The starting design was an 81-residue minibinder that laid its second helix and third strand against an RNase H-like HicB family nuclease from Dyadobacter, possibly a single domain of that protein.

The target sequence: MSHIEMNILGEAGNDLLDRLKLLPHEVVGTLRIFSGQQGEYWVGIIPSLNVSGYGENEVDAFEALKENLDTFFEDLFQLSEAERGIAMANIGWKTEKTFPKKFSNSYVDEQKVLKNFDHPEQVKKSILQTA

The starting binder: MSEEKLEEVRKKVREIEKKYDFPPGNFKLEPDPEAEEGEERVILEFYLSGDTRRLYRAFQEIFLLLRNKGIDHIMVPKKEN

Computed backbone of the complex, before any changes:
Amino acid sequence: MSHIEMNILGEAGNDLLDRLKLLPHEVVGTLRIFSGQQGEYWVGIIPSLNVSGYGENEVDAFEALKENLDTFFEDLFQLSEAERGIAMANIGWKTEKTFPKKFSNSYVDEQKVLKNFDHPEQVKKSILQTA
Amino acid sequence: MSEEKLEEVRKKVREIEKKYDFPPGNFKLEPDPEAEEGEERVILEFYLSGDTRRLYRAFQEIFLLLRNKGIDHIMVPKKEN
Repeated sequence: MSHIEMNILGEAGNDLLDRLKLLPHEVVGTLRIFSGQQGEYWVGIIPSLNVSGYGENEVDAFEALKENLDTFFEDLFQLSEAERGIAMANIGWKTEKTFPKKFSNSYVDEQKVLKNFDHPEQVKKSILQTA
Repeated sequence: MSEEKLEEVRKKVREIEKKYDFPPGNFKLEPDPEAEEGEERVILEFYLSGDTRRLYRAFQEIFLLLRNKGIDHIMVPKKEN
């Protein structure tokens, strides 16, 4: 699998739905990020995949998050296509019937995610796009 | 959460520490004192390491363990002095 390009956008859309298309040569998708202070660290969380990254500041936390997400995809792509579908379903993602390599996840328990932050009112909501 | 359930989880976390070559006590679990009645939640304290991949994989196994037992968690990173 090629290295996955990841770009973090600072503004979430109104019709937010996590989406992933898993192809042999690319991962194309949009993932919600919650980020903010936790203790001495900055943390970024992608709740739909339960992947997080920690750093001394926002930049370092997002770099760790990207590295961990890359590992998530590496491990996922060691599975067969059928096994990947099962793995995604086990963490709450749904396969689209007309395009079975596409997955979506509309559910995020925001209140549960916010409990991971010292200042839930200051939590930033961002978008990570892969290509 | 029963003490038996919590100790069972701690034992499995110690096995995960060994599997991924972490020192004993790198991952600590305590019941969250702010959990509401009927809610099972733990505070997962951990030390960050320079091997991000190894740490991530240990987290994924701990998260699966907790999820399978219906236990929520809060992550708390710690620095060693």

The binder's second helix ran along the target helix bearing E67, N68, T71, E74 and D75. Its third strand made backbone hydrogen bonds to target Q38 and N116 and, together with binder F46 and L48, covered target Y41 and Y54. Every structure and outcome here was computed, and none was measured in an experiment. A script chose substitutions in the binder, and each mutant was compared with the parent sequence, the best design up to that point.

The first mutant was T52Y+F63Q, both in the second helix. T52 had rested against target E67, and F63 against target N50. The predicted effect on affinity was severely detrimental. No reliable bound arrangement emerged, so crowding by the tyrosine and loss of the phenylalanine ring both remained possible causes.

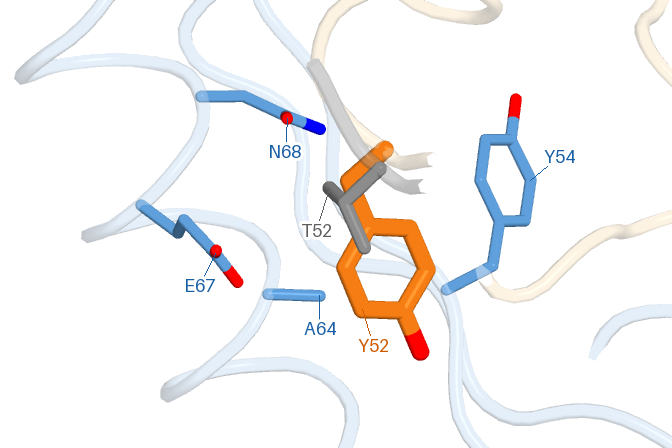
T52Y near target A64, E67 and N68, with the old side chain gray, the new one orange and target residues blue. Only one of the repeated predictions is pictured each time, with dashes for its possible hydrogen bonds; only those that persist from model to model count as bonds in the text.

Y56N+M75V touched both helix and strand. Y56 had lain against target V51, N68, T71 and F72, while M75 contacted target Y54 and bonded through its backbone to target Q38 and N116. This variant's predicted affinity fell sharply. It could not be placed with confidence, perhaps because both replacements had less reach.

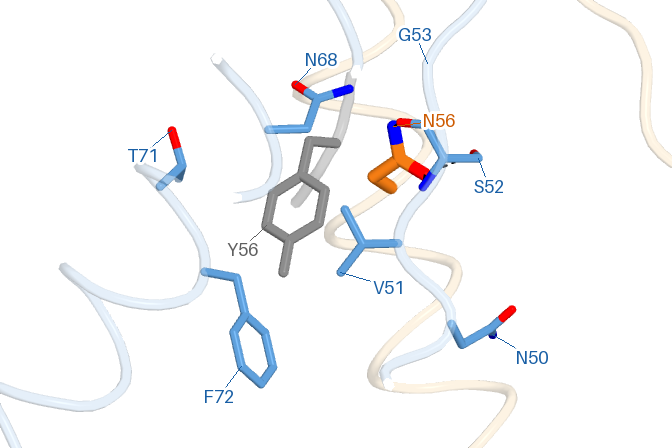
Y56N beside target V51, N68, T71 and F72.

R53E changed a helix arginine that leaned on target T71 and formed a salt bridge with target E74. In the prediction, this was a large regression from the parent sequence. No dependable complex formed. The charge reversal probably replaced attraction with repulsion along this acidic stretch.

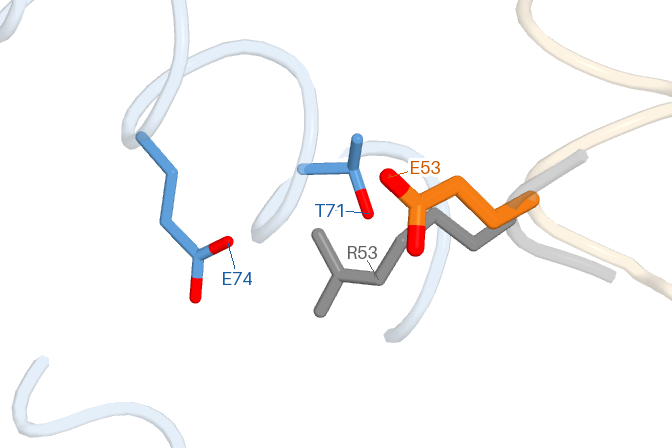
R53E with target T71 and E74.

Y56Q+H73Q replaced the helix tyrosine lying against target V51, N68, T71 and F72, and a strand histidine that grazed target N50 and N116. The predicted call was enhanced binding, and this became the parent sequence. Q56 kept target V51 and N68, while Q73 stayed peripheral. Binder R57 gained target T71, and binder Q60 gained target F72 and a hydrogen bond to the target's L49 backbone, though binder M75 left target Y54. A slimmer residue at 56 may have let the helix settle, but neither substitution was tested alone.

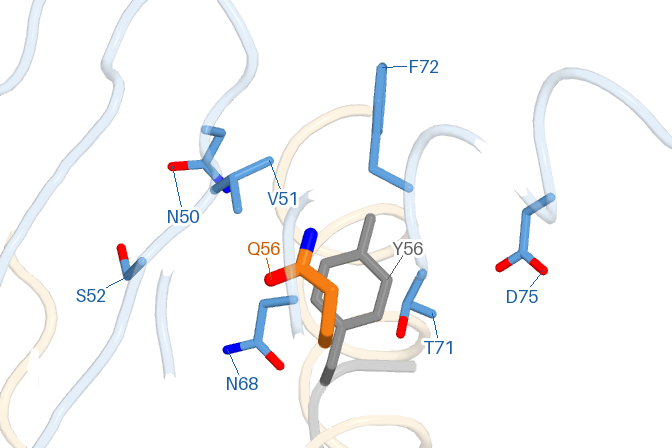
Y56Q among target V51, N68, T71 and F72.

Q56W+Q73H revisited both sites, where Q56 touched target V51 and N68, and Q73 skimmed target N50 and N116. The expected effect on affinity was strongly harmful. W56 additionally reached target N50 and T71, but binder Q60 lost its hydrogen bonds to the target's L49 and N50 backbone. H73 remained marginal. The bulky indole plausibly propped the helix away from the target.

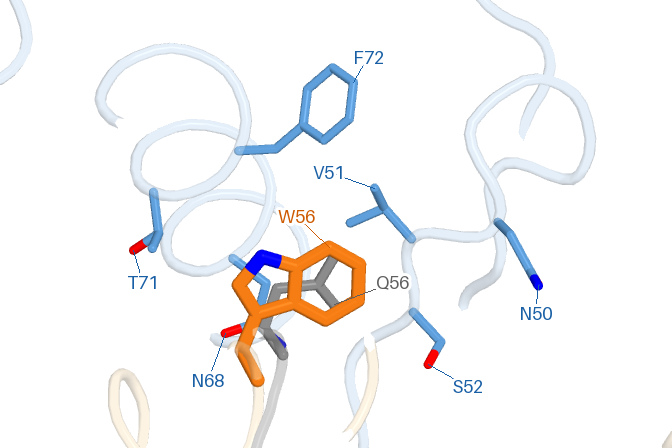
Q56W with target N50, V51, N68 and T71.

L64R+R67F lay farther along the helix. L64 had contacted target N90, while R67 bonded to that residue's backbone and touched target I91. The variant's modelled affinity decreased. F67 lay against both target residues without the hydrogen bond, and R64 only brushed target I91. Losing the bond or the leucine's fit could have been responsible.

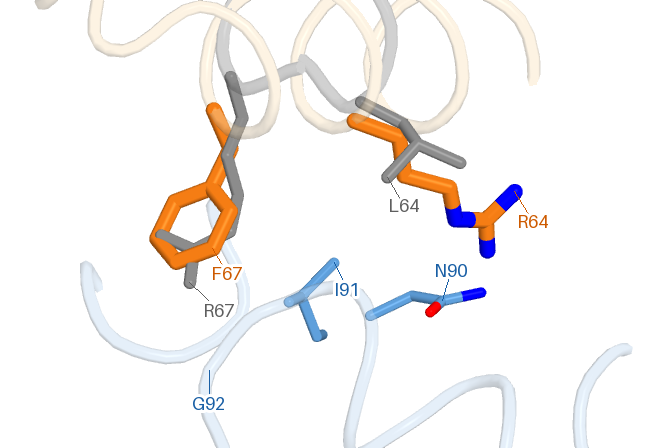
R67F and L64R beside target N90, I91 and G92.

M75G+K78E altered the third strand, where M75's backbone bonded to target N116 and K78 lightly touched target Y41. The prediction was a major step back from the parent sequence. No convincing placement was found. Glycine may have loosened the strand, or the new glutamate may have been repelled by nearby target E40.

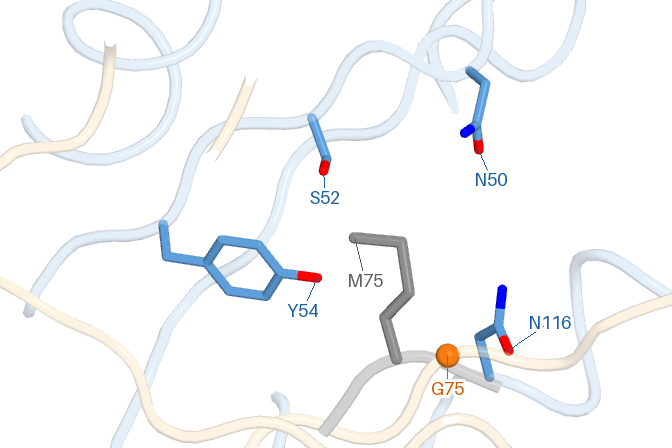
M75G near target S52, Y54 and N116.

In Q73Y+K79L, strand residue Q73 had hardly met target N50 and N116, whereas K79, in the following loop, lay on target E40 and Y41 and paired with the glutamate's charge. The computed verdict was much weaker binding. Y73 gained a hydrogen bond to target N50, but L79 retained only target Y41, and binder F63 and L64 lost contact with target I91 and N90, respectively. The missing salt bridge was one plausible cause.

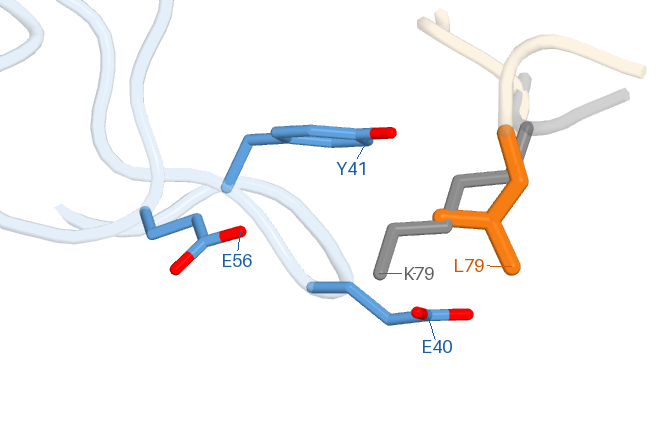
K79L with target E40, Y41 and E56.

P77M replaced the strand proline nestled against target Y41 and Y54. The predicted effect on affinity was heavily unfavorable. The binder had no trustworthy position on the target. Proline's compact ring stacks well on aromatics and restrains the backbone, and methionine probably could not reproduce that fit.

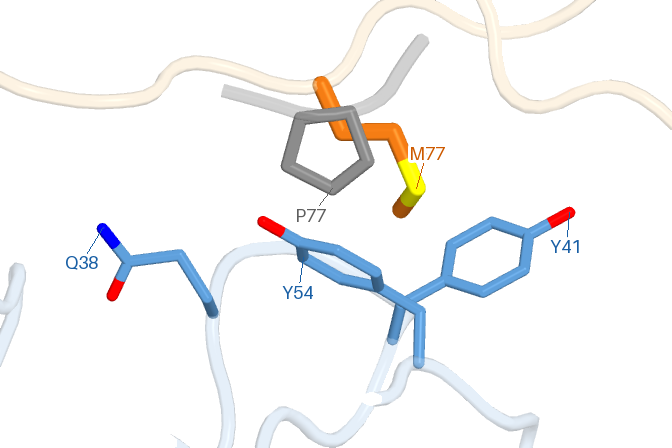
P77M against target Q38, Y41 and Y54.

R41K+K79A changed R41, on the second strand near the like charge of target K115, and K79, the partner of target E40 and Y41. This variant's computed affinity dropped steeply. K41 only grazed target N116, A79 scarcely reached its former partners, and binder M75 lost its bond to target N116. Removing the lysine at 79 was again a suspect, though not an isolated one.

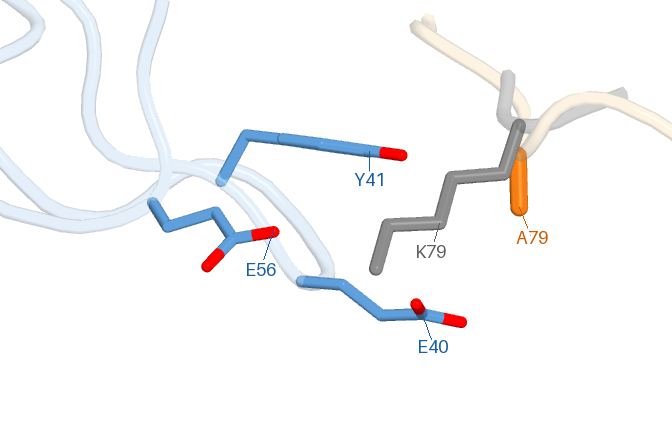
K79A near target E40, Y41 and E56.

V76T+P77M combined two strand substitutions. V76 had no lasting target contact, and P77 sat on target Y41 and Y54. As modelled, the pair fell far behind the parent sequence. T76 made no stable contact either, M77 touched only target Y41, and binder K79 slipped off that tyrosine. Given its result alone, P77M likely accounted for the loss.

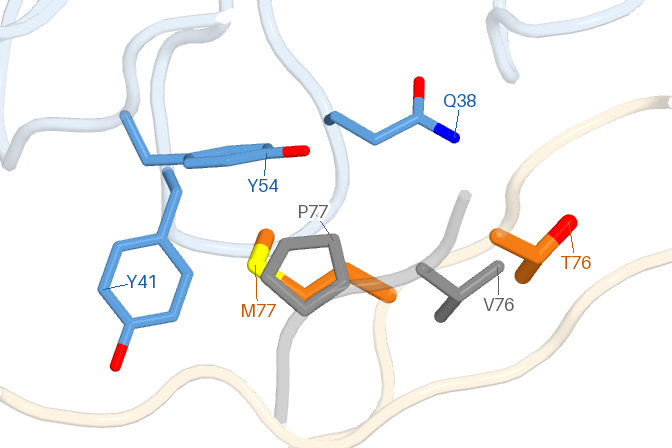
P77M and V76T with target Q38, Y41 and Y54.

Q56M+D72A replaced the helix glutamine on target V51 and N68, and the strand aspartate salt-bridged to target K112. The predicted call was greatly reduced binding. M56 shifted to target N68 and F72, A72 lost its partner, and binder M75 lost its bond to target N116. A new salt bridge from binder E36 to target K115 apparently did not compensate. Either substitution could have done the damage.

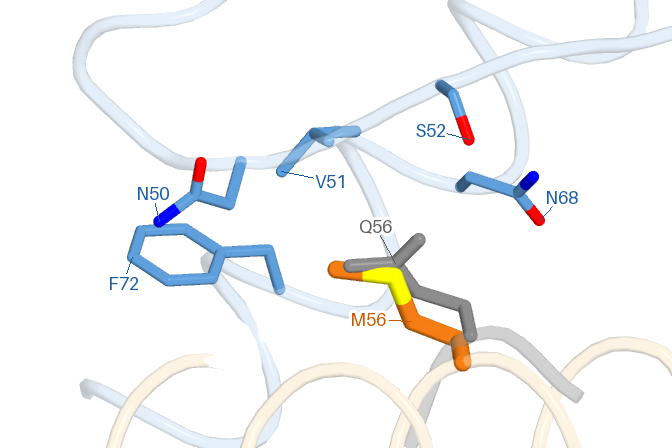
Q56M among target V51, N68 and F72.

R57A shortened a helix arginine that lay on target T71 and D75 and formed a salt bridge with the aspartate. The expected effect on affinity was a large loss. A57 made no sustained contact, while binder Q60 and F63 let go of target F72 and I91, respectively. The arginine seemed to anchor its neighbors as well as itself.

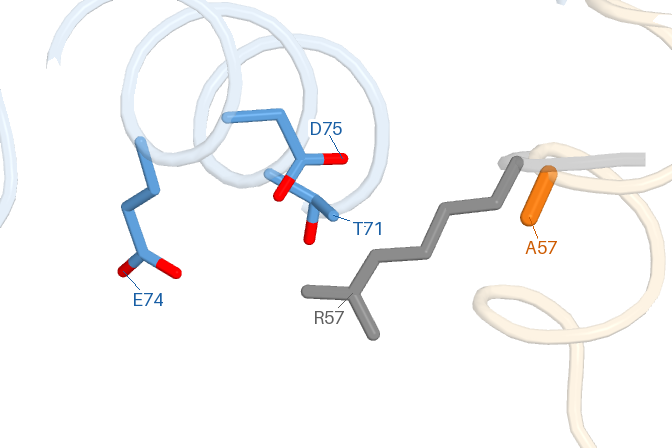
R57A facing target T71, E74 and D75.

R57L+F59N changed the same partner of target T71 and D75, plus helix residue F59, which just reached target N50 and Y54. The variant's predicted affinity decreased dramatically. No credible complex resulted. Leucine, like alanine, could not supply the salt bridge, although removing the phenylalanine may also have destabilized the binder.

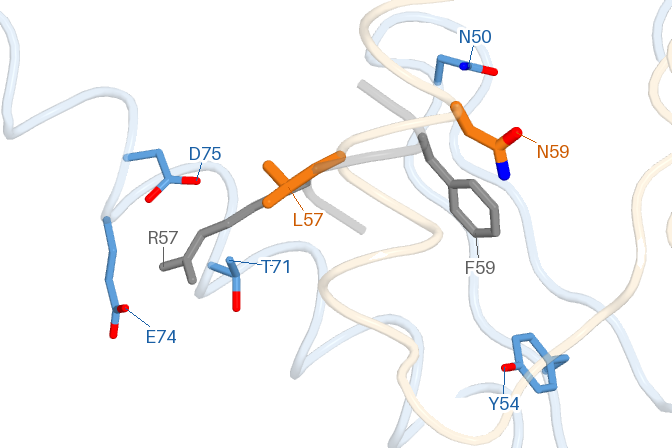
R57L and F59N with target N50, Y54, T71 and D75.

T52R replaced the helix threonine that touched target E67 and, in this parent, hydrogen-bonded to target N68. The prediction was an improvement on the parent sequence, and the mutant took its place. R52 gave up that hydrogen bond but reached target A64 and formed a salt bridge with target E67. Target T71 gained contact with binder Q56 and lost its packing against binder R53. A flexible, positive side chain probably suited this acidic helix.

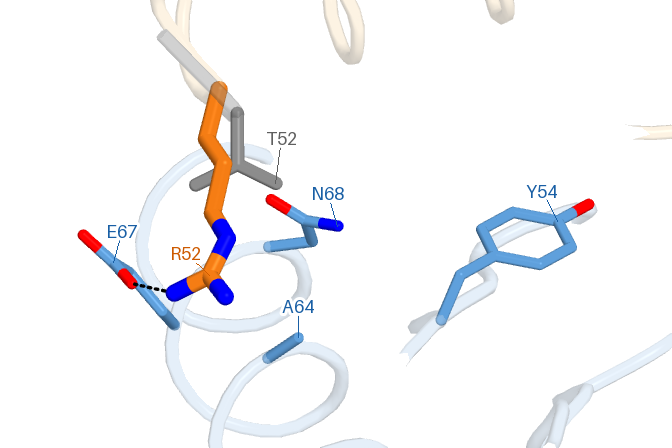
T52R beside target A64, E67 and N68.

I74V+P77I altered the strand, where I74 rested on target K115 and N116, and P77 on target Y41 and Y54. The computed verdict was far poorer binding. V74 kept only target K115, while I77 still touched both tyrosines. So small a change in contacts did not explain the result, though proline's shape may again have mattered.

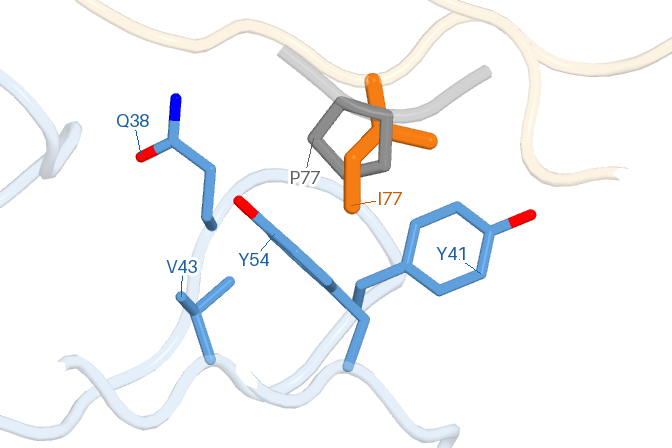
P77I against target Q38, Y41 and Y54.

In M75K+E80K, strand residue M75 had been bonding through its backbone to target Q38 and N116, and loop residue E80 had no regular target partner. The predicted effect on affinity was beneficial, making this the parent sequence. K75 kept the bond to target Q38 and exchanged target N116 for a hydrogen bond to target S52. K80 stayed free, and binder E39 lost a salt bridge to target K115. The new bond or the added positive charge may have helped, but the credit could not be divided.

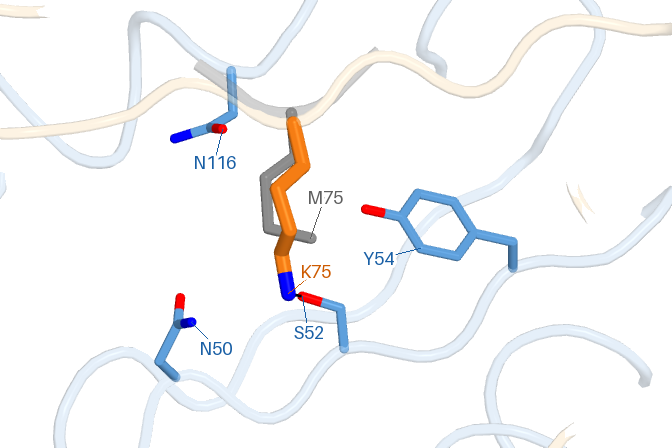
M75K with target S52, Y54 and N116.

E39I+I74V changed a loop glutamate now lacking any persistent contact, and the isoleucine on target K115 and N116. The variant's predicted affinity was roughly maintained, so the parent sequence stayed. I39 found no partner, and V74 held both of its predecessor's. Binder E36 paired with target K115, and binder K75 bonded to target N116. Valine thus looked tolerable, which pointed to P77I as the earlier liability.

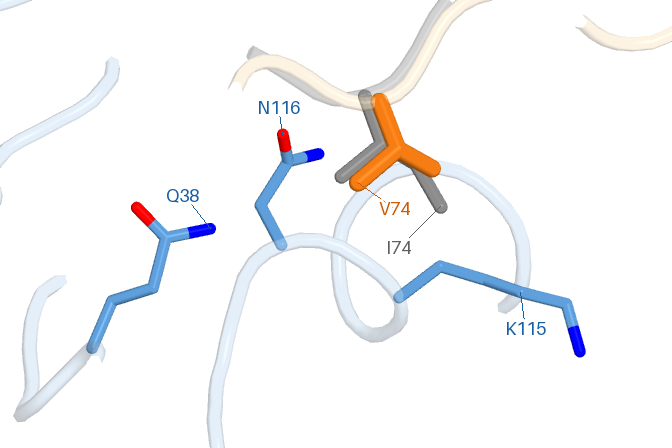
I74V near target Q38, K115 and N116.

I74H+K79F replaced that same isoleucine on target K115 and N116, and the lysine on target E40 and Y41. In the prediction, this was a deep regression from the parent sequence. H74 bonded to target Q38 and kept target N116 but left target K115, while binder D72 lost its packing on target K112. F79 retained both neighbors without the salt bridge. These losses seemingly outweighed new contacts from binder E39, R41 and R53.

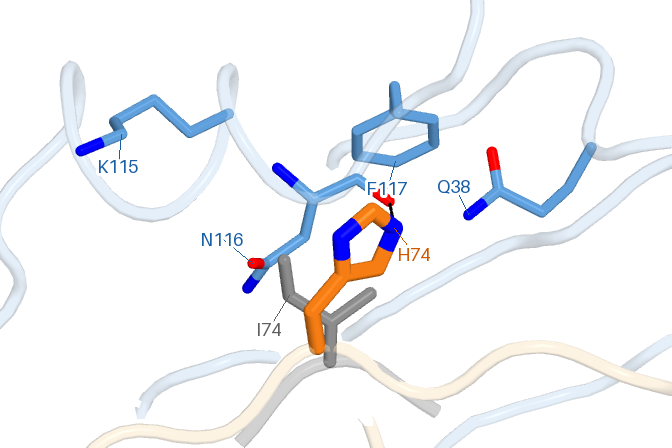
I74H with target Q38, K115 and N116.

The best design overall carried T52R+Y56Q+H73Q+M75K+E80K. It had a confidently modelled interface and was predicted to bind far better than the start.

The final binder: MSEEKLEEVRKKVREIEKKYDFPPGNFKLEPDPEAEEGEERVILEFYLSGDRRRLQRAFQEIFLLLRNKGIDQIKVPKKKN

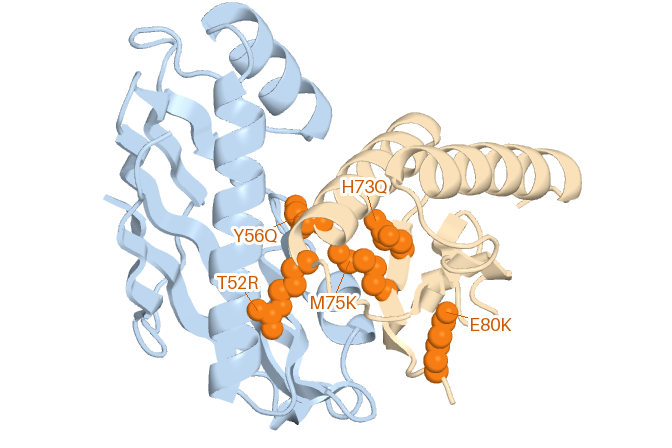
The whole final complex, with the target pale blue, the binder pale orange and side chains differing from the start as orange spheres.

Along the binder's helix, the predictions favored arginines at 52, 53 and 57, facing target E67, E74 and D75, each supported by a single substitution. They preferred glutamine at 56, with room for binder Q60 to bond to the target backbone, although every change at 56 came with another. The favored designs also kept F63, L64 and R67, which together met target N50, N90 and I91.

Along the strand, the predictions favored proline at 77 on target Y41 and Y54. Paired substitutions gave weaker support for aspartate at 72 opposite target K112, isoleucine or valine at 74, lysine at 75 near target S52, and lysine at 79 opposite target E40. The changes to avoid, on these predictions, were removing or reversing the helix's positive charges, replacing the proline and, less certainly, crowding position 56 or trading a salt bridge for hydrophobic contact.